# Side-chain preferences of a minibinder against a bacterial nucleotidyltransferase domain

A lone tryptophan near the C-terminus marked the largely helical site examined on the target, a bacterial polymerase beta nucleotidyltransferase domain-containing protein. All structures and binding effects described here were predicted, and none was measured.

Target sequence: MIRQRPLPSDIHDRLHTLGKALERCGGIVFAYLFGGAGKERLDPLSDVDVAVYLDAGVEPGEARLEVVGAATRHLGTDEVDIVILNTAPIALVGRILQSRRVILERDPQRRHRFESLALRHFLDFRVLERRLLAWRYPRG

Starting minibinder sequence: MPLTKKQELIRYRLSKLALRFIIFGRDPDIREELKSNLVNFIKENKDDIPEELIKLIEKELKQ

Here is the predicted structure of the unmutated complex.
């Protein structure tokens, strides 16, 4: 897909301050950049992938709209994808954790707990997947 | 020994149900439906599913 508006030439500087811009959004406990943006591999065709973890009681749809708006204004592009970590599929969470860079953090204990539990779930998924694929003979 | 055709079907269906629960079961809107489908399938086919797989799945159901 060819983008009508390339990423701003100062996108790297904007990404470094995105966490500060997101502080205005209510209810975010922590946030990541991930994918190309998380690995500092950004080219004009890259999307900016952002993941957020919401506080209890925050309505995800409203939070997503607020985050998209803030990120779009701050980054100068609408090529922004938002993931809500609280309910995202575990396979996606596992991939996010591989490339993530923390850009906003209000509660380190909750983030560490989230990451620890999510990693265990992702690894359990991989173990179970391997055992189901290896099921050829009982106890084999 | 290779699986019988019955065992292959059970493996296929169990894999579908278990992986759907693990992957999507963090969404509270659908978790109980996914859990119920998986639990019922295990119950109906218990004698054909290796006990060690049942234990692994039960661990995930408690998450």

The 63-residue starting design could not be placed on the target with confidence. Each candidate carried one mutation and was compared with the template, meaning the best design up to that point.

## Helix 3 and the segment facing the target loop

E60Y, in binder helix 3, gave a predicted gain over the starting design. The complex now had a defined pose, in which the tyrosine hydrogen-bonded to the backbone of target D124 and lay against D124 and L128. Replacing a carboxylate with an aromatic ring probably added packing while relieving repulsion from the aspartate. This candidate became the template.

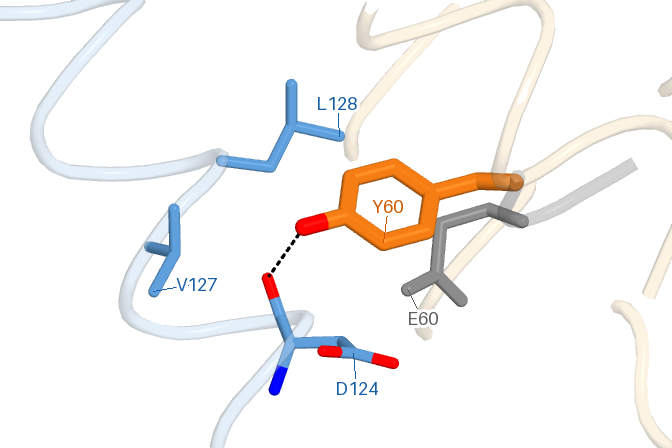
E60Y beside target D124, V127 and L128, with the old side chain in gray, the new one in orange and target residues in blue. The close-ups each come from a single predicted structure, whose polar contacts are dashed; some don't hold up in repeat predictions, and the text doesn't count them.

The calculation strongly disfavored R26E, in the loop after binder helix 1. The arginine had hydrogen-bonded to the backbone of target L85, N86 and A88 and rested against I90 and H121. Glutamate cannot donate hydrogen bonds to backbone carbonyls, which may explain why no reliable pose remained.

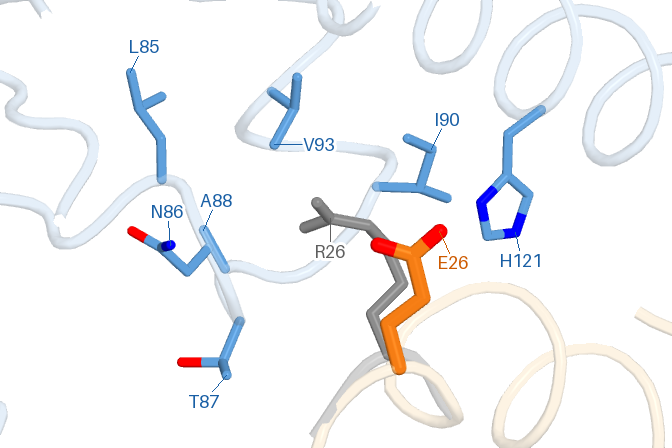
R26E overlaid on the template pose, with target L85, N86, T87, A88, I90, V93 and H121.

I23V, in helix 1, was expected to reduce affinity. The isoleucine had touched target P89, I90 and F125, while its main chain hydrogen-bonded to that of I90. The valine candidate could not be placed securely, suggesting that the extra carbon of isoleucine helped fill this hydrophobic patch.

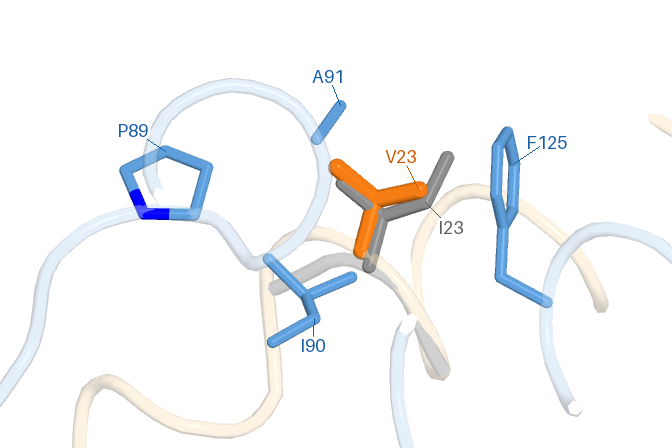
I23V with target P89, I90, A91 and F125.

## The face against the target's C-terminal helix

With A18V in helix 1, the design was far less likely to bind, by the model. The alanine had only grazed target L128 and L132, and with valine the pose became uncertain. A β-branched side chain may have crowded the space between the helices or made the binder helix less stable.

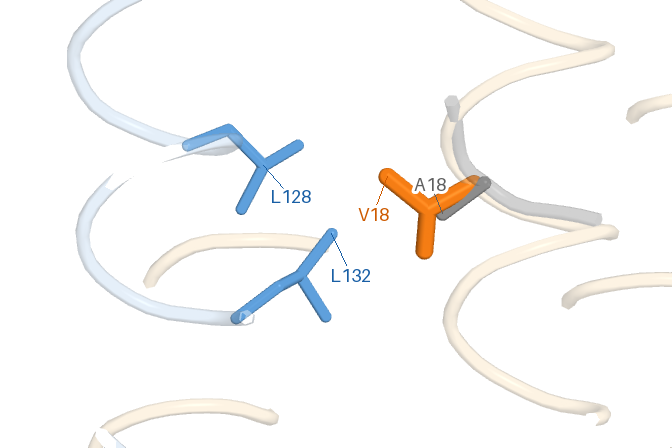
A18V near target L128 and L132.

Y60R brought a large predicted loss. The tyrosine had packed against target D124 and L128 and bonded to the D124 backbone, whereas arginine gave no dependable pose. Although arginine could in principle pair with aspartate, an opposite charge was apparently no substitute for the tyrosine ring.

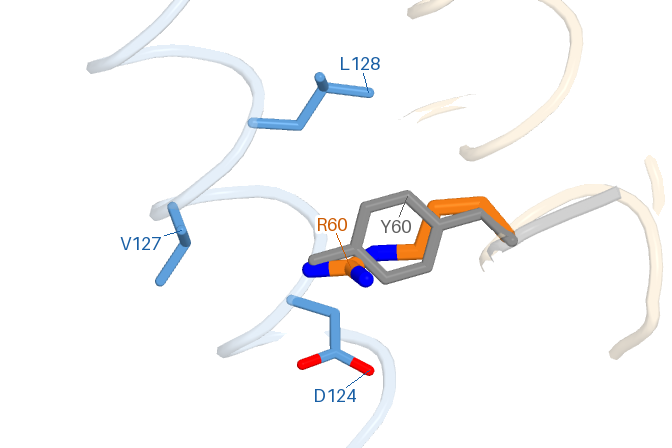
Y60R with target D124, V127 and L128.

In helix 1, L14K was expected to reduce affinity sharply. The leucine had lain against target L132 and W135, and the lysine candidate lacked a well-defined complex. Placing a charged amine against these nonpolar side chains probably carried a desolvation cost.

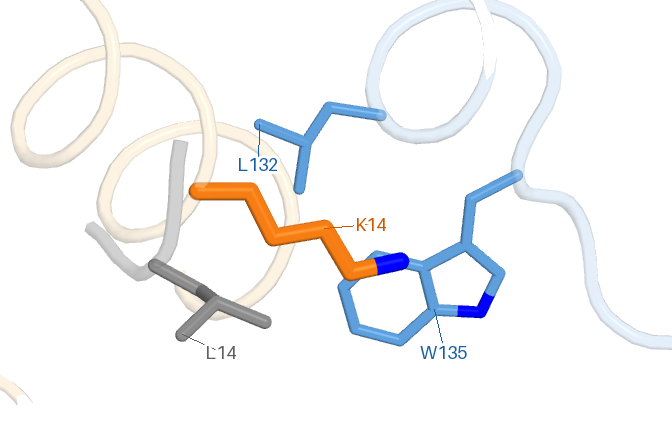
L14K superimposed on the template pose, beside target L132 and W135.

L56F, in helix 3, was disfavored by the calculation. Phenylalanine retained the leucine's contacts with target L128 and R131 and added V127, while binder I57 came against L128. However, binder L19 lost its packing with L128, and binder I22 its packing with H121 and D124. The larger ring may have added local contact at the expense of the fit of helix 1.

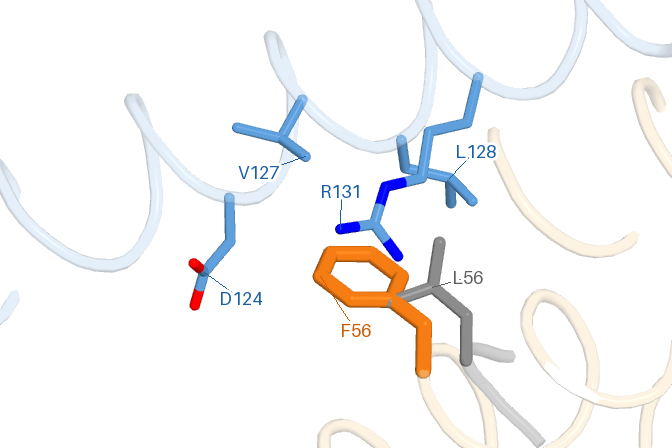
L56F among target D124, V127, L128 and R131.

A large predicted loss followed L19V in helix 1. The leucine had reached across target F125, L128, E129 and L132, but with valine the binder's placement was unresolved. The shorter side chain probably could not span these successive turns of the target helix.

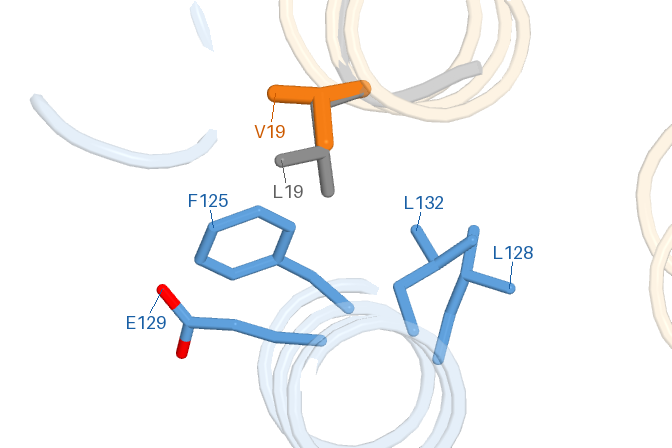
L19V facing target F125, L128, E129 and L132.

I22L, one turn farther along helix 1, made binding less likely, by the model. Leucine preserved the backbone hydrogen bond to target H121 and the contacts with F125 and L128, but no longer packed against H121 or D124. Binder L19 also parted from target L128, and binder I23 from target P89, although binder I57 gained contact with L128. Because the two residues are isomers, side-chain shape was the likely cause.

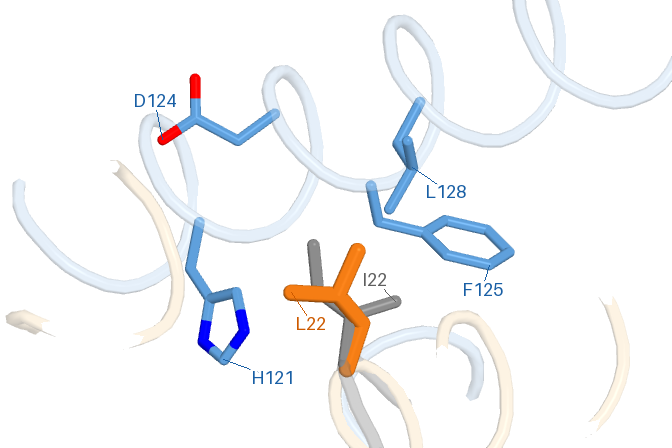
I22L with target H121, D124, F125 and L128.

The helix 1 mutation S15F was heavily disfavored by the calculation. Serine had sat against target L132, and phenylalanine left no trustworthy pose. Where so small a residue already reached the target, there was presumably too little room for a ring.

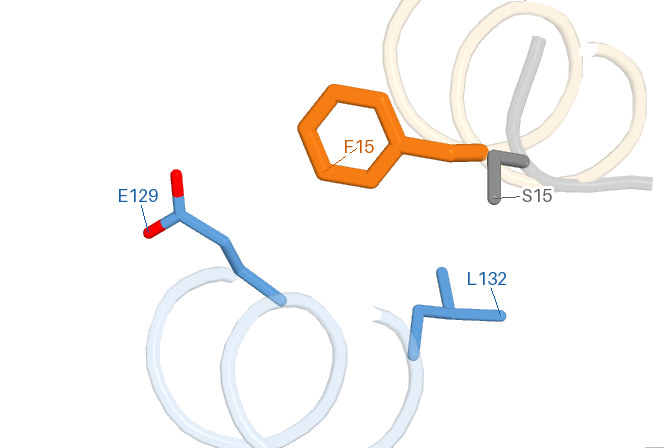
S15F beside target E129 and L132.

## The binder loop and the edges of the interface

R26D was expected to reduce affinity greatly. The arginine's hydrogen bonds to the backbone of target L85, N86 and A88, and its packing with I90 and H121, gave way to an uncertain complex. Together with R26E, this suggested a need for a long hydrogen-bond donor, although two acidic replacements could not separate losing arginine from adding negative charge.

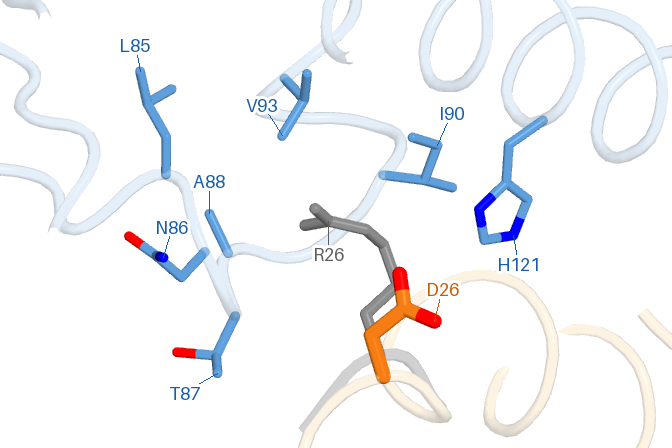
R26D overlaid on the template pose, with target L85, N86, T87, A88, I90, V93 and H121.

The R11M candidate, altered in helix 1, was much less likely to bind, by the model. Arginine had hydrogen-bonded to the backbone of target L133 and leaned on W135; methionine yielded no reliable placement. Methionine is also long and flexible, so the important feature was probably the guanidinium group, which can engage both carbonyls and aromatic rings.

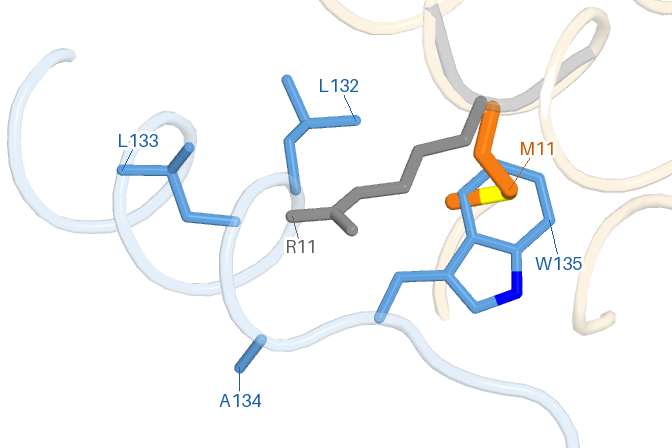
R11M laid onto the template pose, near target L132, L133, A134 and W135.

In helix 3, I57V produced a predicted loss. The isoleucine had made only glancing contact with target L128, yet the valine candidate had no settled pose. Target contacts did not explain this result, and poorer packing within the binder was one possibility.

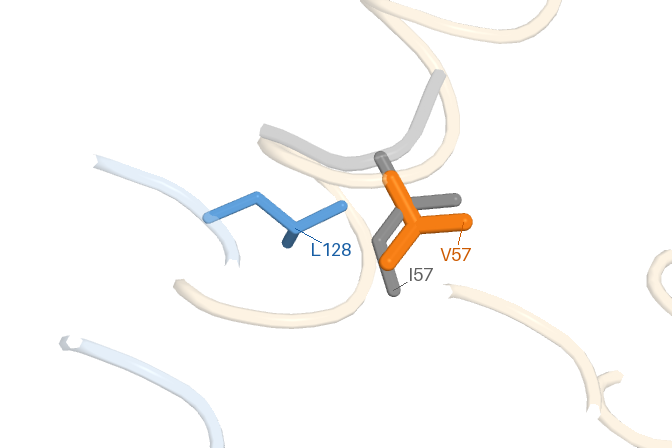
I57V near target L128.

D29E, in the loop after helix 1, was favored by the calculation. Neither aspartate nor glutamate made a persistent contact with the target, so the interface offered no direct explanation. The mutation was carried forward with E60Y in the new template.

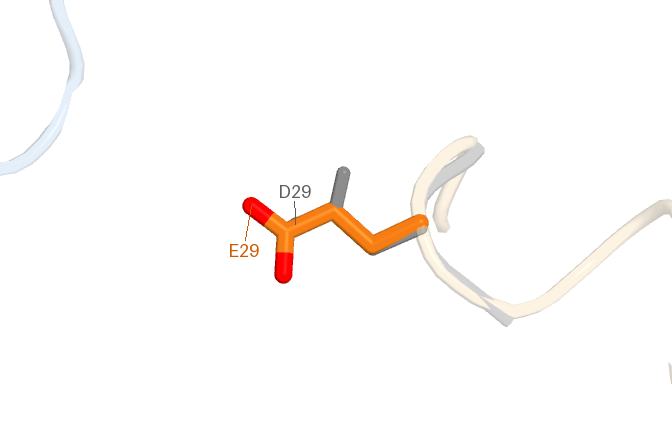
D29E, with no target residue close enough to be drawn.

## Along the target helix from H121 to R136

L14F was expected to enhance affinity substantially. In the current template the leucine touched only target L132, whereas phenylalanine engaged both L132 and W135. Binder Y12, L53 and L56 gained contacts with target R136, R131 and V127, respectively, while binder L19 lost its packing with L128, and binder I22 with H121 and D124. Considered alongside L14K, the result suggested that this patch suited a broad nonpolar side chain able to reach the tryptophan. L14F joined D29E and E60Y in the template.

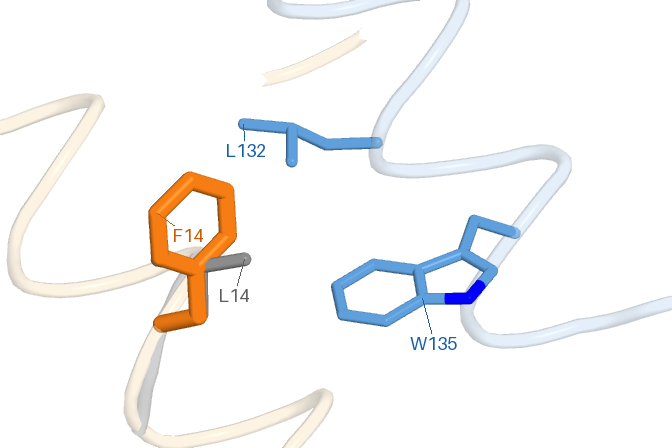
L14F against target L132 and W135.

Y60E, which restored the starting residue, led to a large predicted loss. In this template the tyrosine packed against target H121 and D124 and hydrogen-bonded to D124. Glutamate instead put a negative charge close to that aspartate. Repulsion probably contributed, but the earlier Y60R result implied that losing the ring also mattered.

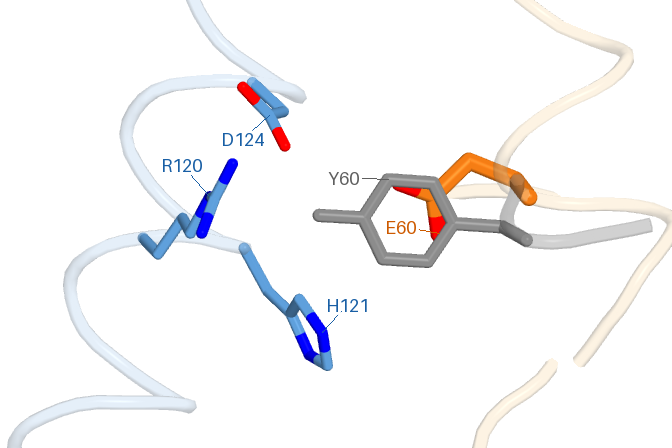
Y60E with target R120, H121 and D124.

By the model, L19Y left the design far less likely to bind. Tyrosine met the same target residues as leucine, namely F125, E129 and L132. Elsewhere, binder I57 gained contact with target L128 and binder Y12 lost contact with target R136. These modest shifts did not account for the size of the effect, which might have reflected crowding or partial burial of the hydroxyl.

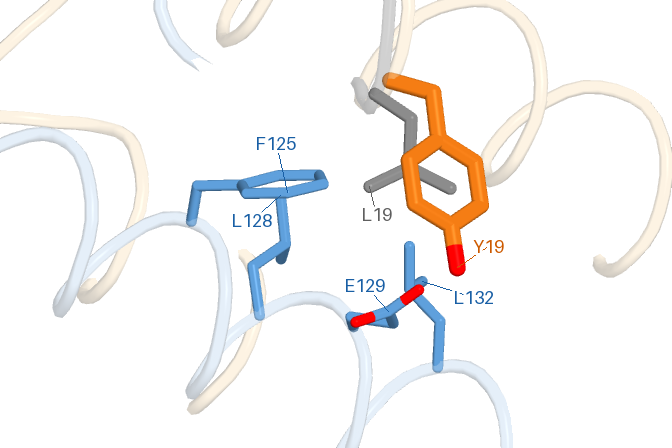
L19Y facing target F125, L128, E129 and L132.

L19I left predicted affinity essentially unchanged. Isoleucine reproduced the leucine's contacts with target F125, E129 and L132, and the template kept leucine. This tolerance suggested that valine had suffered from its smaller size more than from β-branching, and that the position suited an aliphatic residue of about leucine's volume.

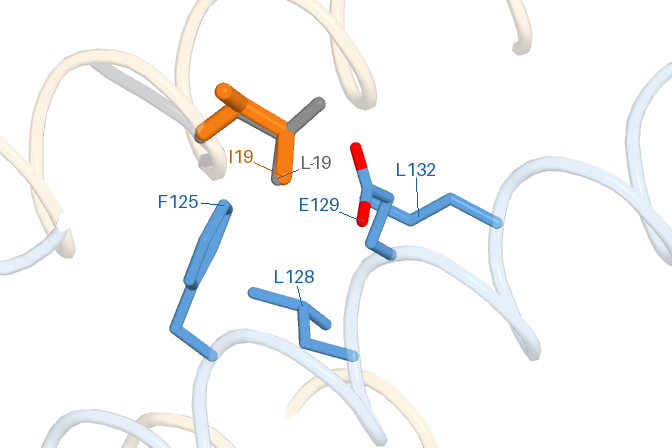
L19I beside target F125, L128, E129 and L132.

## The interface as a whole

The best design combined L14F, D29E and E60Y. It had a confidently modelled interface and represented a large predicted gain over the start.

Final minibinder sequence: MPLTKKQELIRYRFSKLALRFIIFGRDPEIREELKSNLVNFIKENKDDIPEELIKLIEKYLKQ

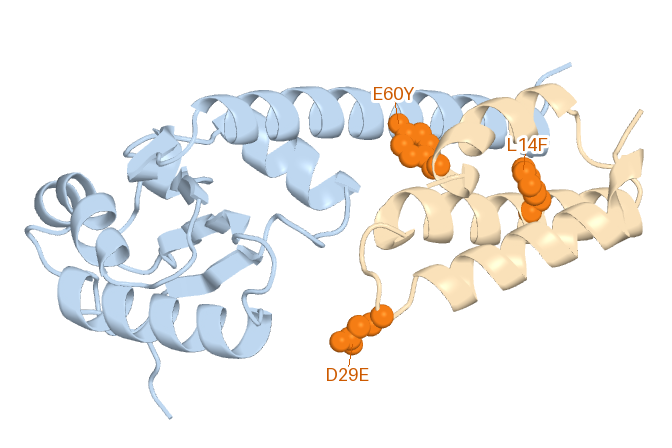
The final complex, with the target in pale blue, the binder in pale orange and the side chains changed by L14F, D29E and E60Y as orange spheres.

The predictions favored a closely fitted hydrophobic face on binder helix 1. This comprised phenylalanine at 14 against target L132 and W135, leucine or isoleucine at 19, and isoleucines at 22 and 23 around target F125, with small residues at 15 and 18. On helix 3, they favored leucine at 56, isoleucine at 57 and tyrosine at 60 beside target D124, which also formed a salt bridge with binder K59, a position that was not varied. Binder arginines 11 and 26 appeared to anchor opposite ends of the site through hydrogen bonds to the target backbone. Glutamate was preferred to aspartate at 29 without an evident contact.

The changes to avoid in the binder, according to the calculation, were charge at 14 or 60, acidic residues at 26 and loss of the guanidinium at 11. Added bulk at 15, 18, 19 or 56 was also disfavored, as were leucine at 22 and shortening to valine at 19, 23 or 57. In these predictions, hydrophobic character alone was not enough, and each side chain also needed the size and shape to match its place on the target.